The target is the PTS sugar transporter subunit IIB from Lachnospiraceae.

Target sequence: MLKVMFVCVAGMSTSLLVEKVNEVAKGKGMEIDVFSRAETEARSDLNQADVILLGPQVRYLESSFREGISGMDIKLGVVDMVSYGRMDGAAVLKQIEELIK

Starting minibinder sequence: SSLAAKTIKDIIEFIKELAELAKDEDNEIAKFQFKEFLESLKAKKKGKDFKGFPFSGDKFPKLIKLIERFIDSKDDDFEEVLEEIEEFLENLQ

Computed backbone of the complex, before any changes:
């Protein structure tokens, strides 16, 4: 089971995007579990993820997260703004697939 | 500081990307992204995680005010507000 931690400001939009990504993955028979964390919790829980995705609003955290995962087998990416704004679960899943290649 | 300068650069790049999104697509998506960015900044101020963050003193309320003006702006004046935001961010230490 691939664990994907989505880091952003908690809210209904975040929960909806996470739900849509998980639904698309399930429909494709992929063993992926996307869950969300606010910044502070994400920094405590780095070891719970195989992939970390930053919401576009917290893109400025990328350098510090990349430093924090240094030496760990964790992939890091930033969710595309259009994909996030449109709640496009398939597009975000494609970003995840590209990160794990 | 180099960390503060890198954080400012990343925020300017984020705002410039939002400006392009607003010009090329739907400015409501851009406003939504700015609203969530505001919430992230407000949460960071309340959470006492200001160490190394470039917005201290009166600069943080000024940035908030500028972003609120962008969220409230119409299509025909949002570019002026974005220029003010970019200029404000470039003038930070």

All structures and binding outcomes here are computed predictions, and none comes from an experiment.

## Candidate 1

The binder replacements Lys6→Met and Phe32→Trp leave predicted binding about the same, and the starting design is kept. On the binder's first helix, Lys6 rests against target Ser63, whereas Met6 meets target Tyr60. On the second, Trp32 keeps the phenylalanine's contacts with target Tyr84 and Met87 but loses Ser13 and Gly85. The binder also shifts, giving up contacts elsewhere with target Tyr60 and Gln57, so a similar outcome can hide a different fit.

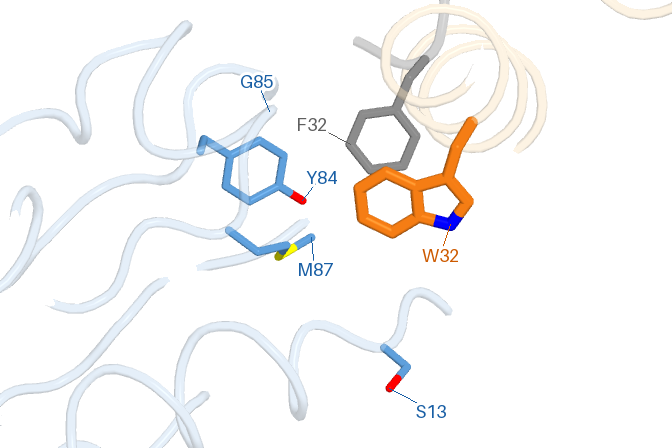
Phe32→Trp, with the old side chain in gray, the new one in orange, and target Ser13, Tyr84, Gly85 and Met87 in blue. Throughout, dashed lines are the polar contacts of just the one model drawn; the text follows the consensus of the predictions, so the two can differ.

## Candidate 2

Asp10→Glu with Glu17→Thr, both on the first helix, is disfavored by the calculation. In the starting design, Asp10 lies against target Tyr60, while Glu17 touches target Met81 and forms a salt bridge with target Arg59. Short, neutral threonine cannot supply that charge pairing. This may explain the result, but the candidate cannot be placed reliably on the target, so its contacts are unknown.

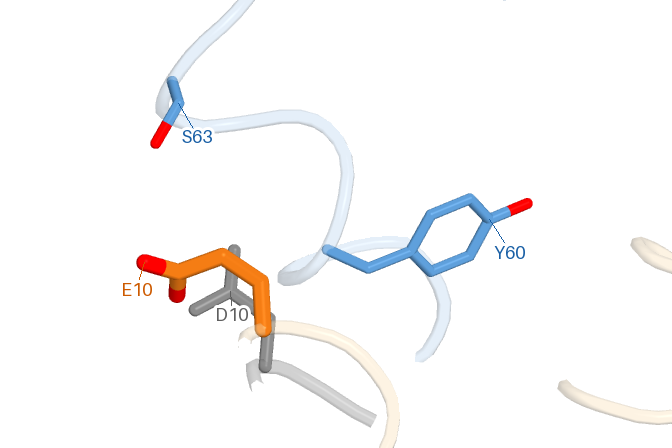
Asp10→Glu, overlaid on the earlier pose beside target Tyr60 and Ser63.

## Candidate 3

With Glu36→Tyr and Phe37→Asp on the second helix, the design is expected to be a much weaker binder. Both original residues touch target Gln57, and Glu36 hydrogen bonds to target Tyr84. No dependable complex emerges. Tyrosine may be too bulky for the glutamate's place, and aspartate puts a charge where a hydrophobic ring sat, but their effects cannot be separated.

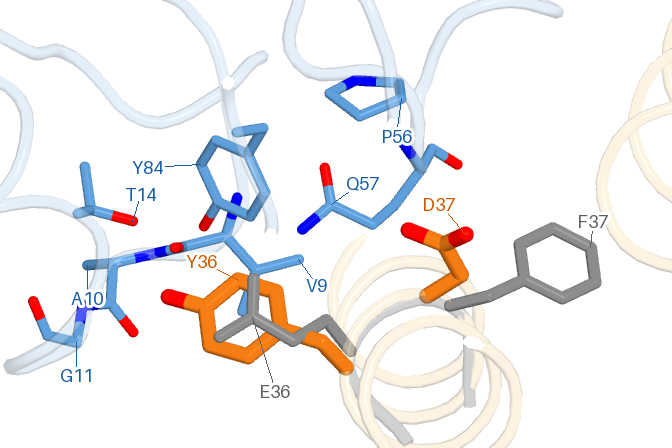
Glu36→Tyr and Phe37→Asp, overlaid on the earlier pose among target residues including Pro56, Gln57 and Tyr84.

## Candidate 4

Glu17→Ala and Lys44→Ile give a candidate that the calculation disfavors. Each removes a salt bridge: Glu17 pairs with target Arg59, and Lys44, on the second helix, with target Glu39. Nonpolar side chains cannot answer either charge, a plausible cost, although the new binding arrangement is too uncertain to inspect.

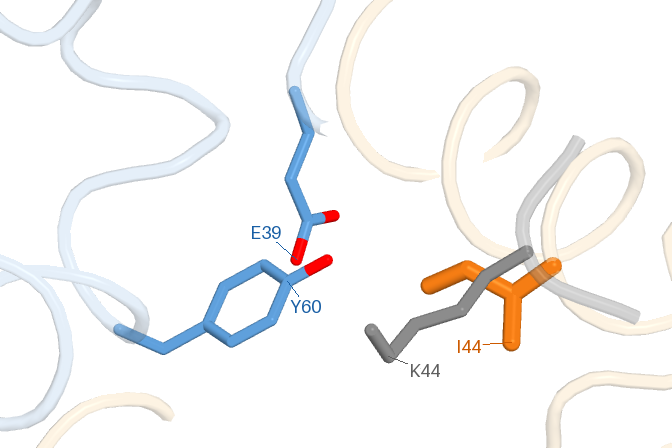
Lys44→Ile, superimposed on the earlier pose near target Glu39 and Tyr60.

## Candidate 5

The pair Lys6→Thr and Gln33→Lys is strongly disfavored by the calculation. Lys6 originally touches target Ser63, while Gln33, on the second helix, leans on target Met81 and hydrogen bonds to its backbone. Lysine at position 33 may pay a penalty for bringing a charge against this largely nonpolar patch, but there is no trustworthy pose in which to check.

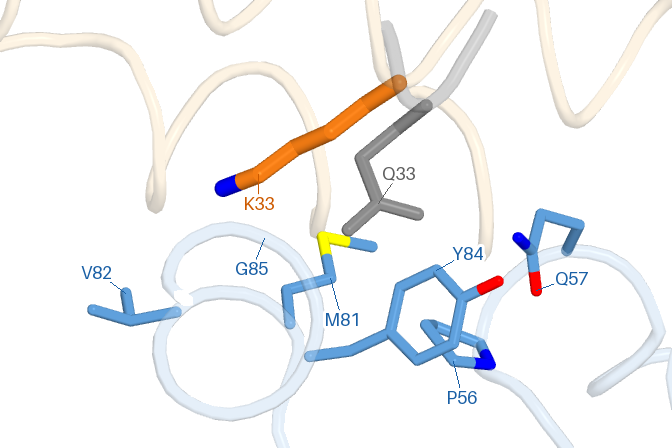
Gln33→Lys, overlaid on the earlier pose with target Met81, Val82, Tyr84 and their neighbors.

## Candidate 6

Combining Leu18→Trp and Phe37→Tyr is expected to give a weaker binder. Leu18, on the first helix, makes a hydrophobic contact with target Met81, and Phe37 meets target Gln57. Both replacements add bulk and a polar group, which these sites may not accommodate. Where the altered binder sits remains unresolved.

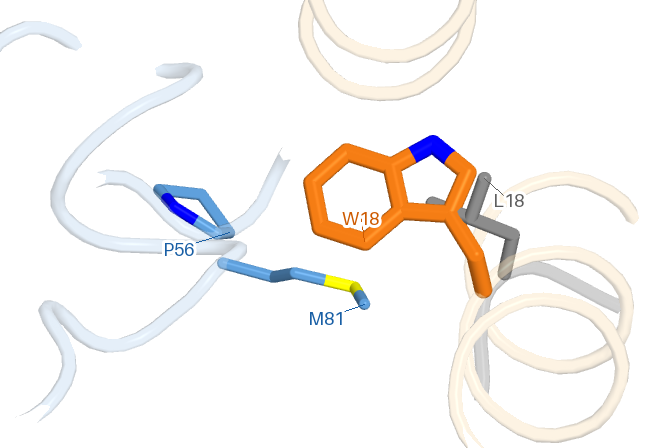
Leu18→Trp, superimposed on the earlier pose beside target Pro56 and Met81.

## Candidate 7

Glu17→Lys together with Glu36→Asn is disfavored by the calculation, leaving the starting sequence as the best design so far. With no reliable new pose, the old contacts are the only guide. Lys17 would face target Arg59 with a like charge, and the shorter Asn36 might fail to reach target Tyr84. Every candidate lacking Glu17 has fared worse, though always alongside another replacement.

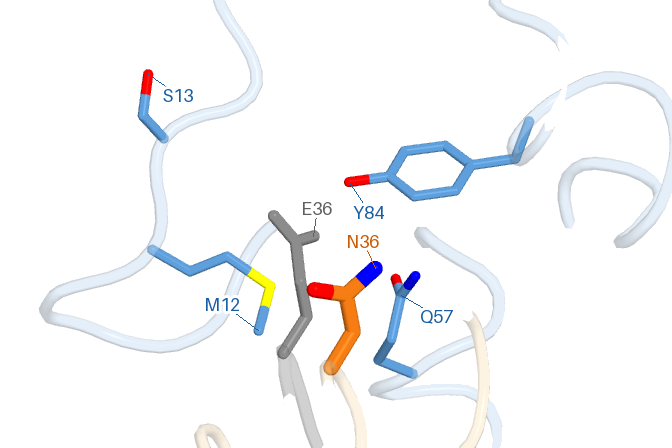
Glu36→Asn, with target Met12, Ser13, Gln57 and Tyr84.

## Candidate 8

Ile11→Met and Phe14→Met, on the first helix, are favored by the calculation, and this becomes the best design so far. Met11 retains the contact with target Tyr60. Position 14 moves from target Pro56, Gln57 and Met81 to Arg59. Binder Asp10 gains hydrogen bonds to the side chain and backbone of target Ser63, while binder Leu21 and Phe37 lose touch with target Met81 and Gln57, respectively. Flexible, unbranched methionines may let the helix settle more comfortably, though neither can be credited alone.

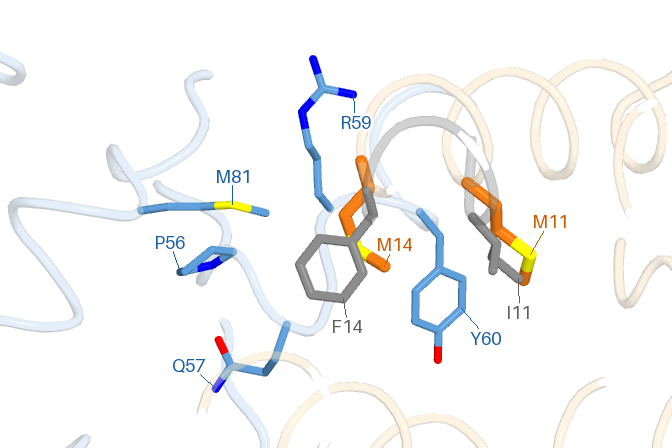
Phe14→Met and Ile11→Met, with target Pro56, Gln57, Arg59, Tyr60 and Met81.

## Candidate 9

Adding Lys6→Thr and Glu25→Tyr to that design is expected to weaken binding, so neither is kept. Thr6 still touches target Ser63 but lacks the salt bridge that Lys6 now makes with target Glu67. In a binder loop, Tyr25 trades the glutamate's salt bridge with target Arg86 for a hydrogen bond and a contact with target Val82. Binder Glu36 also loses a hydrogen bond to target Ser13. The new contacts apparently do not repay these losses.

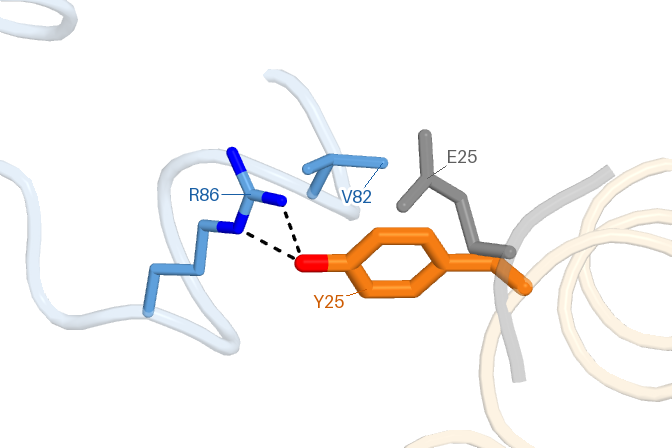
Glu25→Tyr, beside target Val82 and Arg86.

## Candidate 10

Ile29→Met with Phe55→Leu is expected to make a stronger binder, and both are carried forward. On the second helix, Ile29 only grazes target Gly85 and Arg86, whereas the longer Met29 settles against Gly85, where the absence of a side chain leaves backbone accessible. Binder loop position 55 has no consistent target contact either way. Methionine's reach may help, but an indirect effect of Leu55 is also possible. The gain comes despite losing the Glu36 hydrogen bond to target Ser13 and the Lys44 contact with target Tyr60.

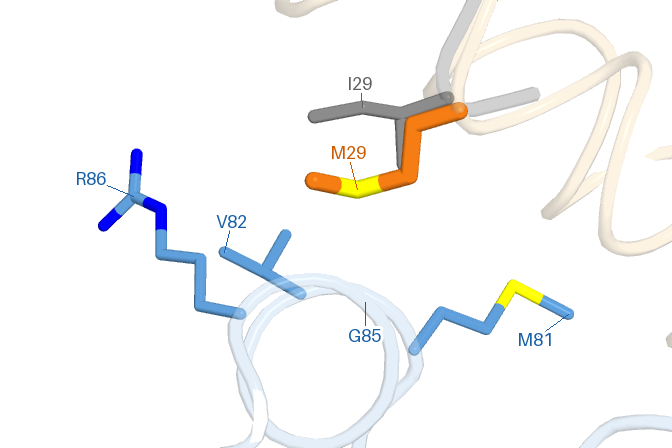
Ile29→Met, with target Met81, Val82, Gly85 and Arg86.

## Candidate 11

Met14→Trp and Lys44→Ile are heavily disfavored by the calculation. Trp14 keeps the contacts with target Gln57 and Arg59 and adds Pro56 and Met81. Ile44 touches target Glu39, Tyr60 and Leu61 but forms no salt bridge. Although binder Leu21 regains target Met81, Glu17 loses its contact with that residue, Gln33 loses its hydrogen bond to it, and Met29 leaves target Gly85. The large ring may pry neighboring parts of the interface apart even as it touches more of the target.

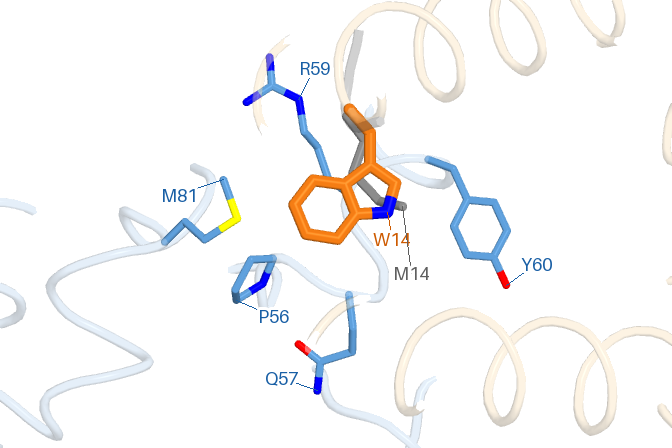
Met14→Trp, with target Pro56, Gln57, Arg59, Tyr60 and Met81.

## Candidate 12

With Lys6→Asn and Met14→Lys, a far weaker binder is expected. In the best design so far, Lys6 touches target Ser63 and Met14 lies along target Gln57 and Arg59. Lysine resembles methionine in shape but would bring a positive charge beside the arginine. Repulsion is a reasonable inference, although the calculation finds no convincing placement.

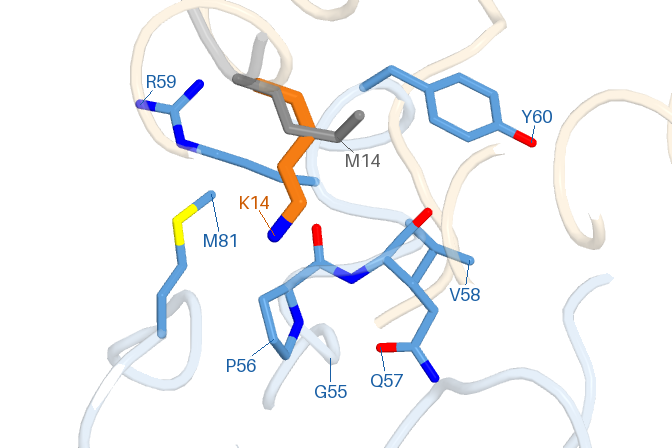
Met14→Lys, overlaid on the earlier pose among target residues including Gln57, Arg59 and Tyr60.

## Candidate 13

Gln33→Leu plus Lys74→Ala is favored by the calculation and becomes the best design so far. Leu33 gives up the hydrogen bond to the backbone of target Met81 and instead nestles against that residue, still touching target Tyr84. Binder Phe32 gains contact with the same tyrosine, and binder Asp49 gains a hydrogen bond to target Thr40. A hydrophobic side chain plausibly suits this methionine and aromatic ring better than an amide does. Binder loop position 74 has no lasting target contact before or after, though it could contribute indirectly.

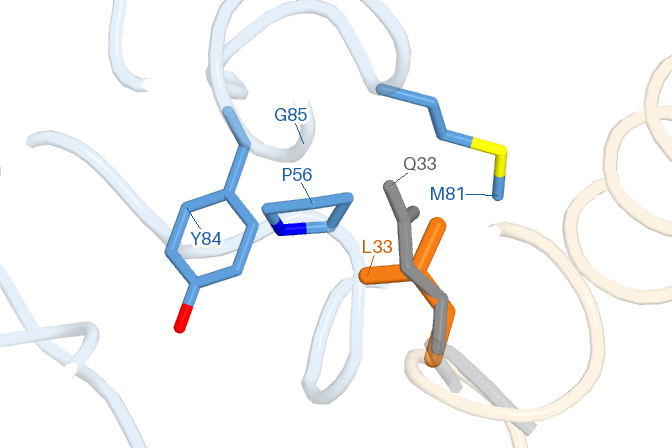
Gln33→Leu, with target Pro56, Met81, Tyr84 and Gly85.

## Candidate 14

Met14→Phe, a return to the starting residue, and Phe50→Pro are together expected to bind more weakly. Phe14 keeps target Gln57 but exchanges Arg59 and Tyr60 for Pro56 and Met81. Binder Thr7, Phe37 and Ser40 gain contacts, while Asp49 loses its hydrogen bond to target Thr40. Position 50 does not steadily engage the target in either form, but proline might reshape the loop carrying Asp49, so either replacement could be responsible.

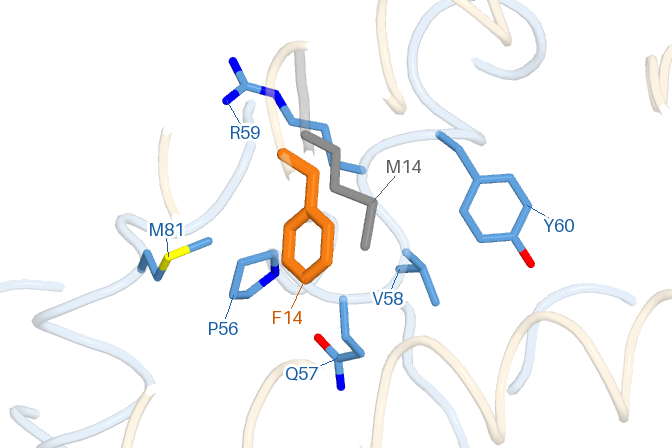
Met14→Phe, with target Pro56 through Tyr60, and Met81.

## Candidate 15

After Lys6→Glu and Lys44→Val, predicted binding is essentially unchanged, and neither is adopted. Glu6 keeps the contact with target Ser63. Val44 still touches target Glu39, losing the salt bridge but also the lysine's closeness to the like charge of target Arg43. As position 44 leaves target Leu61, binder Phe50 picks up that residue and target Ser64. Gains and losses may cancel, and neither lysine appears indispensable here.

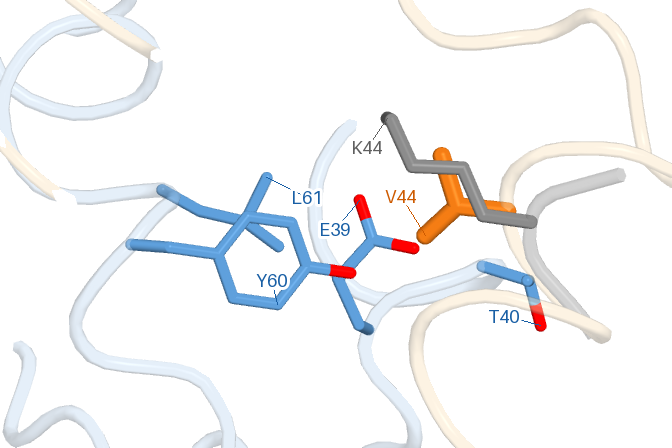
Lys44→Val, with target Glu39, Thr40, Tyr60 and Leu61.

## Candidate 16

Leu41→Met and Asp49→Pro yield a candidate disfavored by the calculation. Leu41, on the second helix, sits against target Tyr60, which Met41 only brushes. In the loop, Asp49 hydrogen bonds to target Thr40 despite lying close to the negative charge of target Glu39, while Pro49 makes no persistent contact. Relieving that repulsion seems insufficient to offset what is lost.

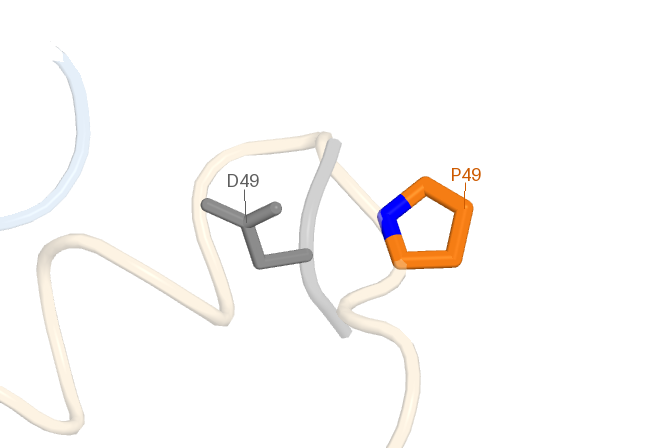
Asp49→Pro, with the old binder overlaid on the new pose and no target residue near enough to draw.

## Candidate 17

Met29→Lys with Leu41→Phe is expected to produce a much weaker binder, and the best design so far stands. Met29 covers target Gly85 and Leu41 adjoins target Tyr60. A charge may be costly at the first site and a rigid ring may crowd the second, but no credible complex is available to distinguish these possibilities.

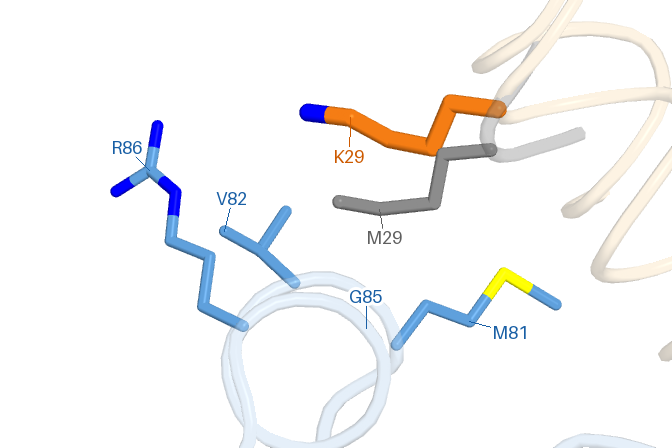
Met29→Lys, superimposed on the earlier pose near target Met81, Val82, Gly85 and Arg86.

## The final design and what the target favors

Candidate 13 is the best overall and is expected to be a far stronger binder than the starting design, with a confidently predicted interface. It carries Ile11→Met, Phe14→Met, Ile29→Met, Gln33→Leu, Phe55→Leu and Lys74→Ala.

Final sequence: SSLAAKTIKDMIEMIKELAELAKDEDNEMAKFLFKEFLESLKAKKKGKDFKGFPLSGDKFPKLIKLIERFIDSADDDFEEVLEEIEEFLENLQ

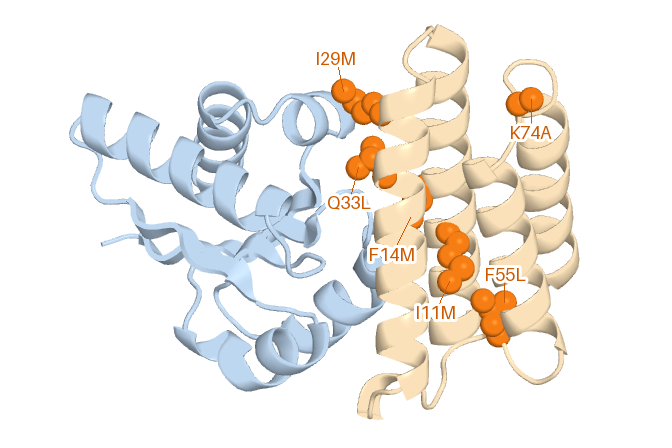
The whole final complex, with the target in pale blue, the binder in pale orange, and side chains that differ from the start as orange spheres.

The predictions favor two helices presenting mostly medium-sized hydrophobic side chains to two target patches. Binder Met11, Met14, Phe37 and Leu41, joined by loop residue Phe53, surround target Tyr60, with Met14 also reaching target Gln57 and Arg59. Binder Leu18, Met29, Phe32 and Leu33 cover the patch formed by target Met81, Tyr84 and Gly85. The favored combinations have flexible methionines at positions 11, 14 and 29 and leucine at 33, although paired replacements leave each individual contribution uncertain.

Around these patches, the favored design keeps matched polar partners: Glu17 with target Arg59, Glu36 with target Gln57 and Tyr84, Asp10 with target Ser63, Ser40 with target Tyr60, and Asp49 with target Thr40. Binder positions 6 and 44 tolerate some changes, though other replacements there appear in disfavored pairs.

The predictions argue against giving up the acidic side chains at binder positions 17 and 36, placing lysine at 14, 29 or 33, putting aspartate or tyrosine at 37, introducing aromatic bulk at 14, 18 or 41, or adding proline to the loop at 49 or 50.